The target is an aggregation promoting factor-like surface protein from Lactobacillaceae.

Target sequence: MNYTPKTTTTSSYSSTATGSEASAKAWIASKESGGSYSARNGQYVGKYQLSSSYLNGDYSAANQERVADNYVKSRYGSWSAAKSFWQANGWY

Starting nanobody, numbered sequentially along the chain: QVQLVESGGGLVQPGGRLRLSCAASGFDFDILIVQWYRQSPGTERELVAAIDDRGDRIDYGDSVKGRFTISRDNAKTTVYLEMNSLKPEDTATYYCSAIWSGKNYWGRGTQVTVSS

All structures and outcomes here come from computation, and none has been measured in an experiment.

## Positions 31, 35 and 52

The starting nanobody, our working design, has no reliably modelled placement on the target, so we cannot say what its residues touch. If it acquires Ile31Ser/Gln35Tyr/Asp52Gly, which way does predicted binding move?

Downward. The mutant's placement is also uncertain, so no contacts explain the drop.

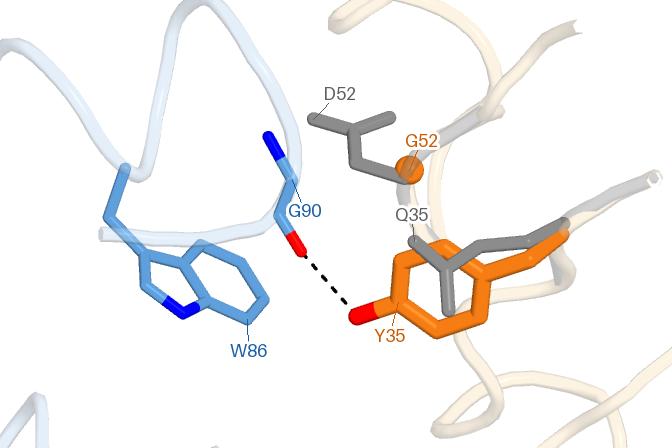
Gln35Tyr/Asp52Gly near target Trp86 and Gly90, with the old binder laid onto the new pose, old side chains gray, new ones orange and target residues blue. Dashes in these pictures mark polar contacts in a single prediction; some don't hold up in repeat predictions, and the text doesn't count them.

## Positions 53 and 99

Asp53Trp/Ile99Met changes CDR2 and CDR3 residues whose partners are still unknown. Should we prioritize making it?

No, predicted binding falls. Without a trustworthy complex, we cannot blame either mutation.

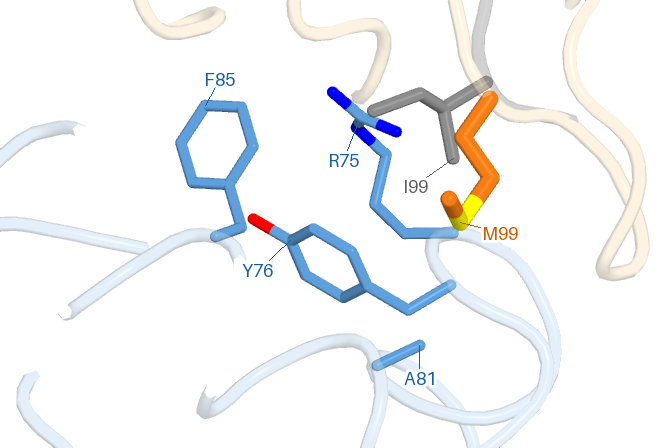
Ile99Met with target Arg75, Tyr76, Ala81 and Phe85.

## Position 56

Asp56Gln removes a negative charge from CDR2, again with no known contacts. Is this mutant expected to bind more or less avidly?

Less avidly. Its placement stays unresolved, and so does the reason.

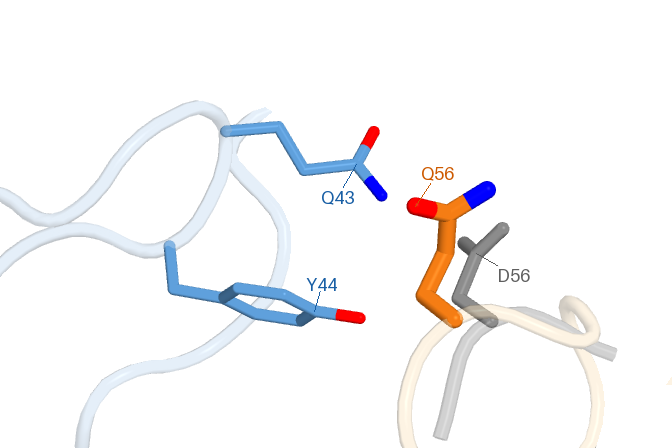
Asp56Gln with target Gln43 and Tyr44.

## Positions 52 and 56

Suppose Asp52Glu/Asp56Phe lengthens one of these unplaced CDR2 aspartates and makes the other aromatic. Where does modelled binding go?

Down, with no dependable structure to interpret. We keep the starting sequence.

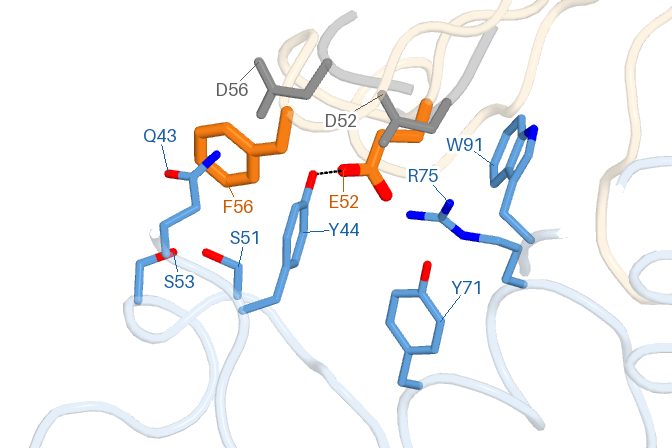
Asp52Glu/Asp56Phe with target Gln43, Tyr44, Tyr71, Arg75 and Trp91.

## Position 101

Ser101Tyr puts an aromatic ring in CDR3, where the serine has no assignable partner. Is it worth making?

Yes, predicted binding rises, and this becomes the working design. We now have a credible complex, in which Tyr101 rests against the target's Ser74 and their backbones share a hydrogen bond. The ring probably adds surface that helps seat the loop against this helix.

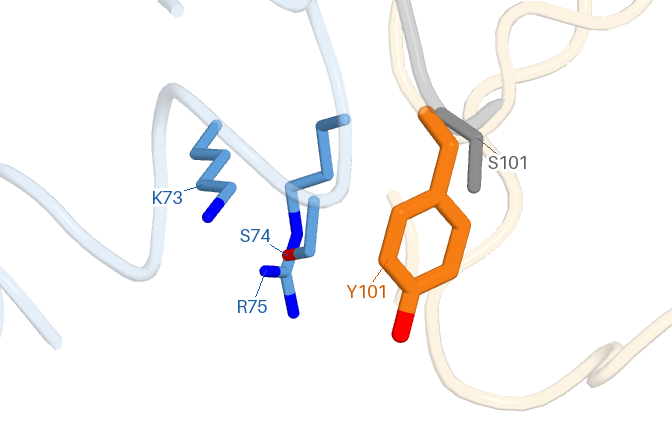
Ser101Tyr with target Lys73, Ser74 and Arg75.

## Position 31

Ile31 in CDR1 lies against the target's Arg75. Would Ile31Arg be predicted to bind more or less avidly than the working design?

Far less avidly, and the model no longer places the binder with confidence. Isoleucine can cover the hydrocarbon stretch of the target's arginine, whereas another arginine probably brings repelling charges together.

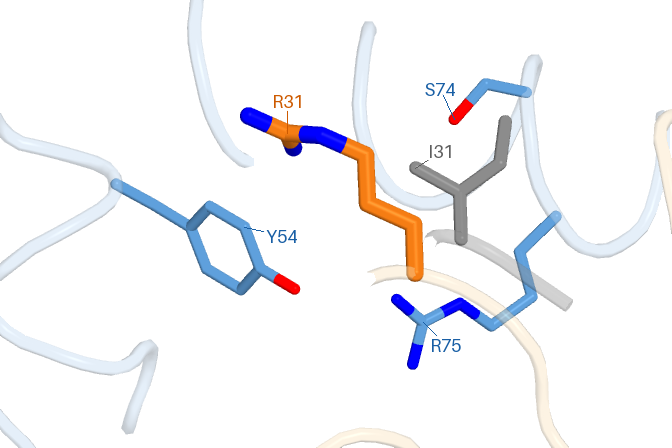
Ile31Arg with target Tyr54, Ser74 and Arg75.

## Positions 53 and 54

In CDR2, Asp53 hydrogen-bonds to the target's Tyr54 and forms a salt bridge with its Arg75. The binder's Arg54 hydrogen-bonds to target Gln43 and Ser53 and touches Ser51. Which way does Asp53Glu/Arg54Phe move predicted binding?

Upward, so both mutations are carried forward. Glu53 keeps the aspartate's interactions and also leans on target Tyr54. Phe54 gives up the arginine's hydrogen bonds but lies against target Ser51 and Tyr54. Covering that tyrosine may outweigh the lost bonds, though we cannot divide the credit.

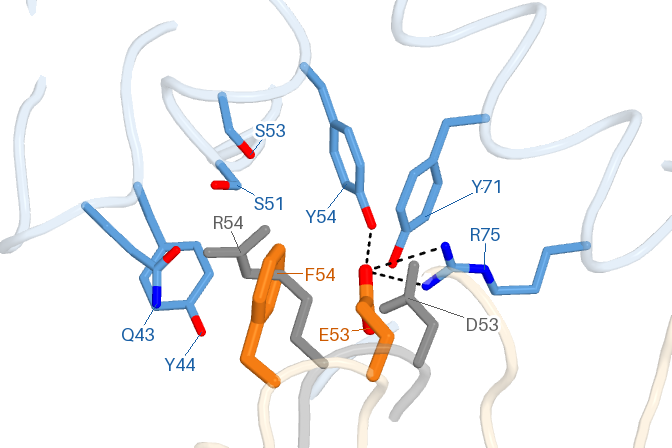
Asp53Glu/Arg54Phe with target Gln43, Ser51, Ser53, Tyr54 and Arg75.

## Positions 58 and 99

Ile58 in CDR2 only grazes the target's Trp91, while Ile99 in CDR3 meets its Tyr76. Does Ile58Thr/Ile99Leu deserve priority?

Yes, computed binding improves, and the pair joins the working design. Thr58 gains a backbone hydrogen bond with Trp91, and Leu99 reaches target Phe85 as well as Tyr76. Leucine branches farther from the backbone, which may suit these rings, but either mutation could be responsible.

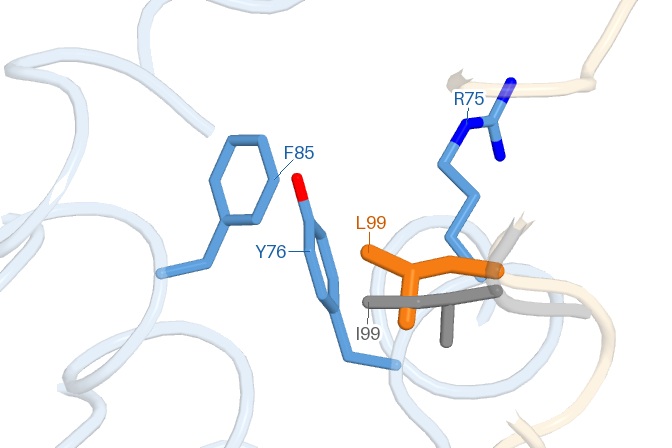
Ile99Leu with target Arg75, Tyr76 and Phe85.

## Positions 53, 54 and 101

Glu53 holds the target's Tyr54 and Arg75, Phe54 covers its Ser51 and Tyr54, and Tyr101 sits on its Ser74. Is Glu53Asp/Phe54Lys/Tyr101Ser expected to bind more or less avidly?

Less avidly. Asp53 preserves the polar interactions, and Lys54 even adds a hydrogen bond to target Ser53. Ser101 keeps the backbone bond but loses the packing on Ser74. Giving up aromatic surface is a plausible cause, although no mutation is isolated.

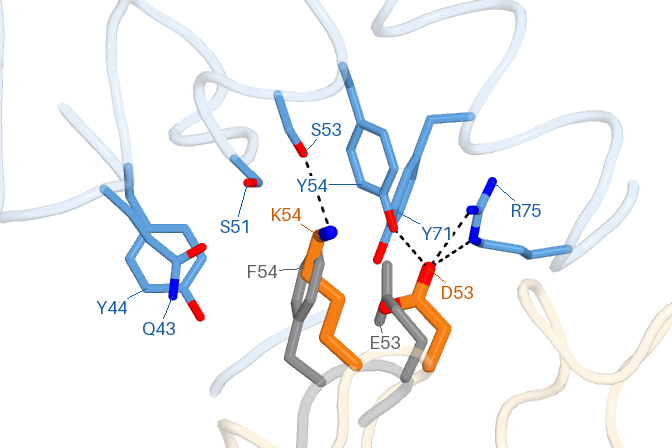
Glu53Asp/Phe54Lys with target Gln43, Ser51, Ser53, Tyr54 and Arg75.

## Position 53

Imagine Glu53Gly, which removes the side chain bonded to the target's Tyr54 and Arg75. What happens to predicted binding?

It drops sharply, and the placement becomes unreliable. Glycine can supply neither the side-chain hydrogen bond nor the salt bridge, and it loosens the loop. Both aspartate and glutamate make those links, which suggests the carboxylate is an anchor.

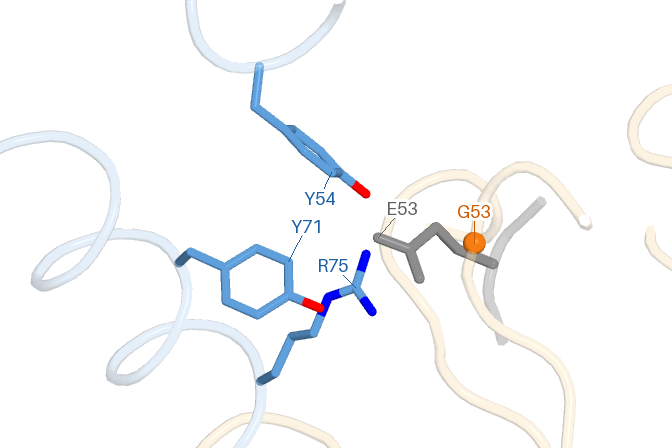
Glu53Gly with target Tyr54, Tyr71 and Arg75.

## Positions 33 and 99

Ile33 in CDR1 nestles against the target's Tyr76, Phe85 and Trp91, and Leu99 shares Tyr76 and Phe85. Should Ile33Tyr/Leu99Tyr be high on our list?

No, predicted binding falls steeply, and no convincing complex remains. The new rings probably crowd a patch already lined with the target's own aromatics. We keep the aliphatic pair.

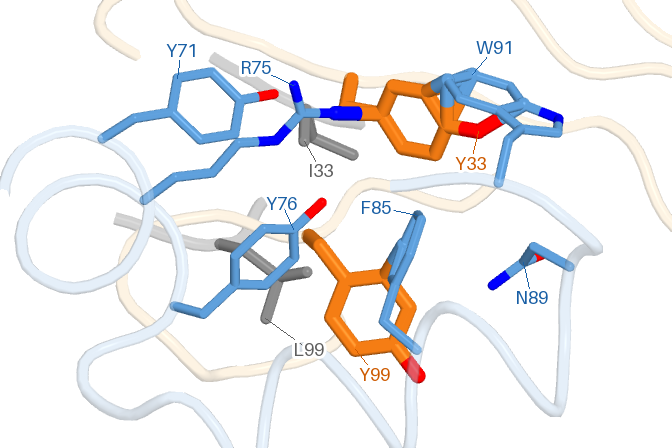
Ile33Tyr/Leu99Tyr with target Tyr76, Phe85, Asn89 and Trp91.

## Position 52

Asp52 in CDR2 rests on the target's Trp91. Does the model have Asp52Asn binding more or less avidly?

More avidly, and we adopt it. Asn52 stays on Trp91 and adds a hydrogen bond to target Tyr44. Nearby, Phe54 reaches Tyr44 and Asp56 bonds to target Gln43, while Arg57 loses a bond to the target's Tyr92 backbone. A neutral amide is probably easier to bury beside tryptophan than a charge, and it can donate hydrogen bonds as well as accept them.

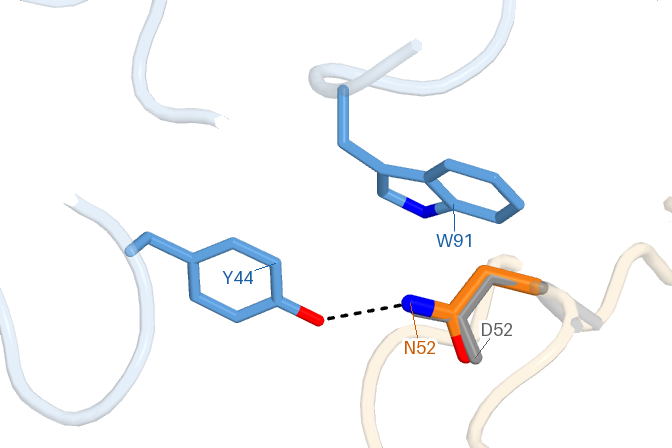
Asp52Asn with target Tyr44 and Trp91.

## Positions 33 and 57

Ile33 now touches the target's Phe85 and Trp91, and Arg57 in CDR2 lies along its Tyr44 and Trp91. In which direction would Ile33Val/Arg57Lys shift computed binding?

Downward. Both new residues keep those partners, and Val33 adds target Arg75, but the binder's Ile31 loses touch with that arginine. The smaller valine may fill the patch less well, though the lysine could also contribute.

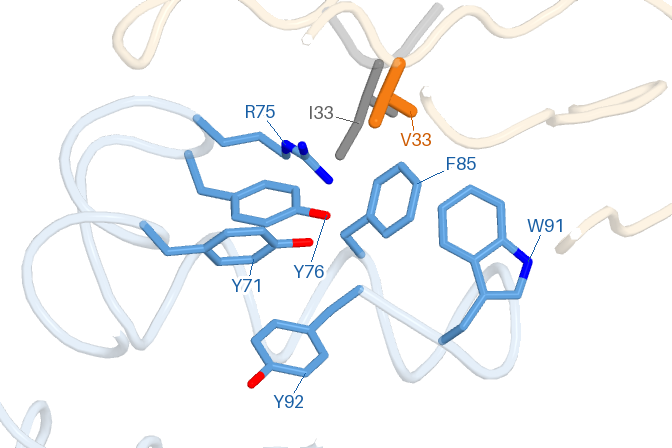
Ile33Val with target Arg75, Tyr76, Phe85 and Trp91.

## Positions 33 and 99 again

Ile33Leu/Leu99Ile swaps isomers between Ile33, on the target's Phe85 and Trp91, and Leu99, on its Tyr76 and Phe85. Would you choose to make it?

Better not, since predicted binding declines. Those contacts survive and Leu33 picks up target Arg75, yet Ile31 again slips off it. With size and hydrophobicity unchanged, the position of the branches probably matters.

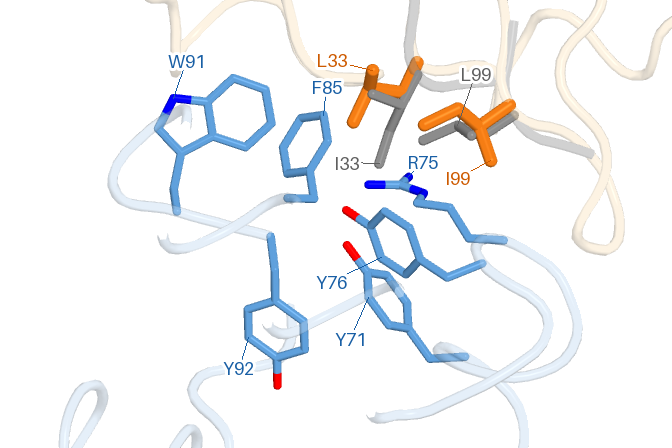
Ile33Leu/Leu99Ile with target Arg75, Tyr76, Phe85 and Trp91.

## Position 51

Ile51 in CDR2 makes only glancing contact with the target's Trp91. Should we expect Ile51Phe to bind more or less avidly?

Much less avidly. Phe51 gets no better hold, while Ala50 loses its contact with Trp91 and Ile31 its contact with target Arg75. Position 51 usually faces a nanobody's core, so the larger ring may displace the loops from within.

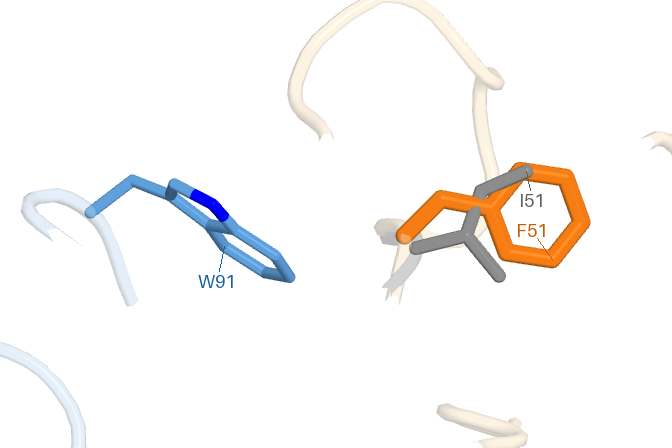
Ile51Phe with target Trp91.

## Positions 50, 56 and 57

Ala50 touches the target's Trp91, Asp56 hydrogen-bonds to its Gln43 and Tyr44, and Arg57 lies against its Tyr44 and Trp91. Where does Ala50Pro/Asp56Gly/Arg57Lys take predicted binding?

Far downward, leaving no credible placement. Proline may distort the strand entering CDR2, and glycine removes the aspartate's bonding group, but we cannot separate the effects.

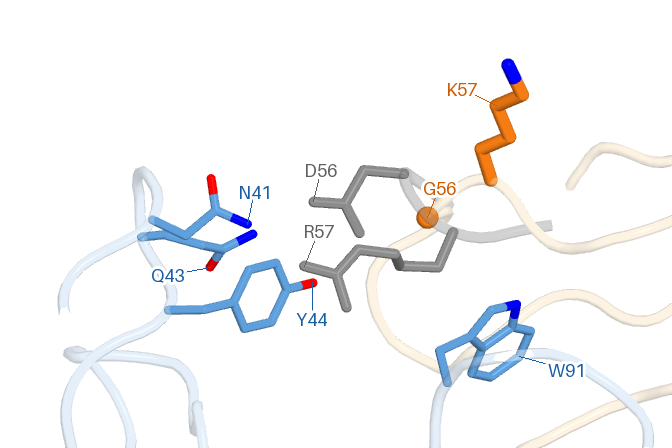
Asp56Gly/Arg57Lys near target Gln43, Tyr44 and Trp91, with the mutant laid onto the earlier design's pose.

## Positions 57, 59 and 104

In CDR2, Arg57 meets the target's Tyr44 and Trp91, and Asp59 rests on its Asn89. Asn104 in CDR3 has no persistent partner. Should we prioritize Arg57Lys/Asp59Ser/Asn104Thr?

Yes, predicted binding rises, and all three mutations are kept. Lys57 retains the arginine's partners, Thr104 still makes no lasting contact, and Ser59 gains hydrogen bonds to Asn89 and Trp91. The small hydroxyl offers the most visible explanation, but it is not tested alone. Arg57Lys also appears in mutants that fare worse, so its own effect remains open.

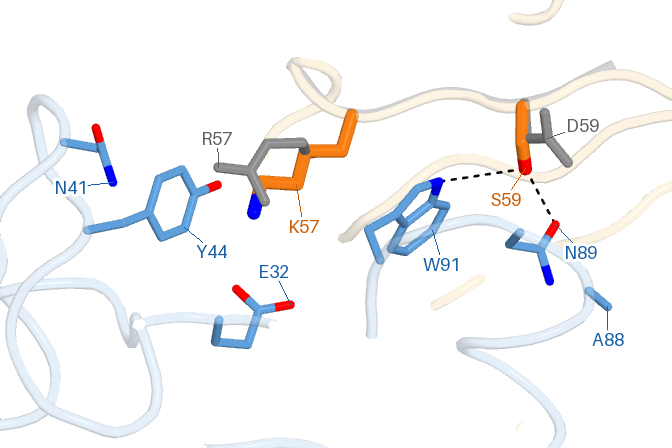
Arg57Lys/Asp59Ser with target Tyr44, Ala88, Asn89 and Trp91.

## What the predictions favor

This working design is the best overall, with a confidently modelled interface and far better predicted binding than the start. It carries Asp52Asn/Asp53Glu/Arg54Phe/Arg57Lys/Ile58Thr/Asp59Ser/Ile99Leu/Ser101Tyr/Asn104Thr.

Its sequence is: QVQLVESGGGLVQPGGRLRLSCAASGFDFDILIVQWYRQSPGTERELVAAINEFGDKTSYGDSVKGRFTISRDNAKTTVYLEMNSLKPEDTATYYCSALWYGKTYWGRGTQVTVSS

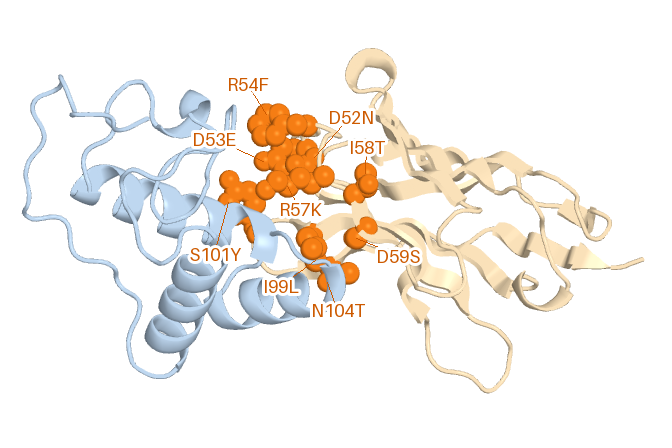
The whole final complex, with the target pale blue, the binder pale orange and side chains that differ from the start as orange spheres.

So what does this target want? Around its Arg75, the predictions favor an acid at binder position 53, which also bonds to target Tyr54, and a nonpolar Ile31. CDR3 holds this region through its backbone, with Trp100 and Gly102 bonding to the backbone of Arg75 and Tyr101 to that of Ser74, where the aromatic side chain adds packing.

The target's Tyr76, Phe85 and Trp91 suit closely fitted aliphatic residues, Ile33 and Leu99, supported by Gln35 against Phe85 and a small Ala50 against Trp91. Toward the target's Gln43 and Tyr44, the favored CDR2 offers a neutral amide at 52, an aromatic ring at 54, a hydrogen-bonding aspartate at 56 and a long basic side chain at 57. A small hydroxyl at 59 bonds to target Asn89 and Trp91.

The predictions argue against a positive charge at binder position 31, loss of the acid at 53 and added bulk at 51. On evidence from combined mutations only, they also discourage enlarging or reshaping the pair at 33 and 99, and pairing proline at 50 with glycine at 56.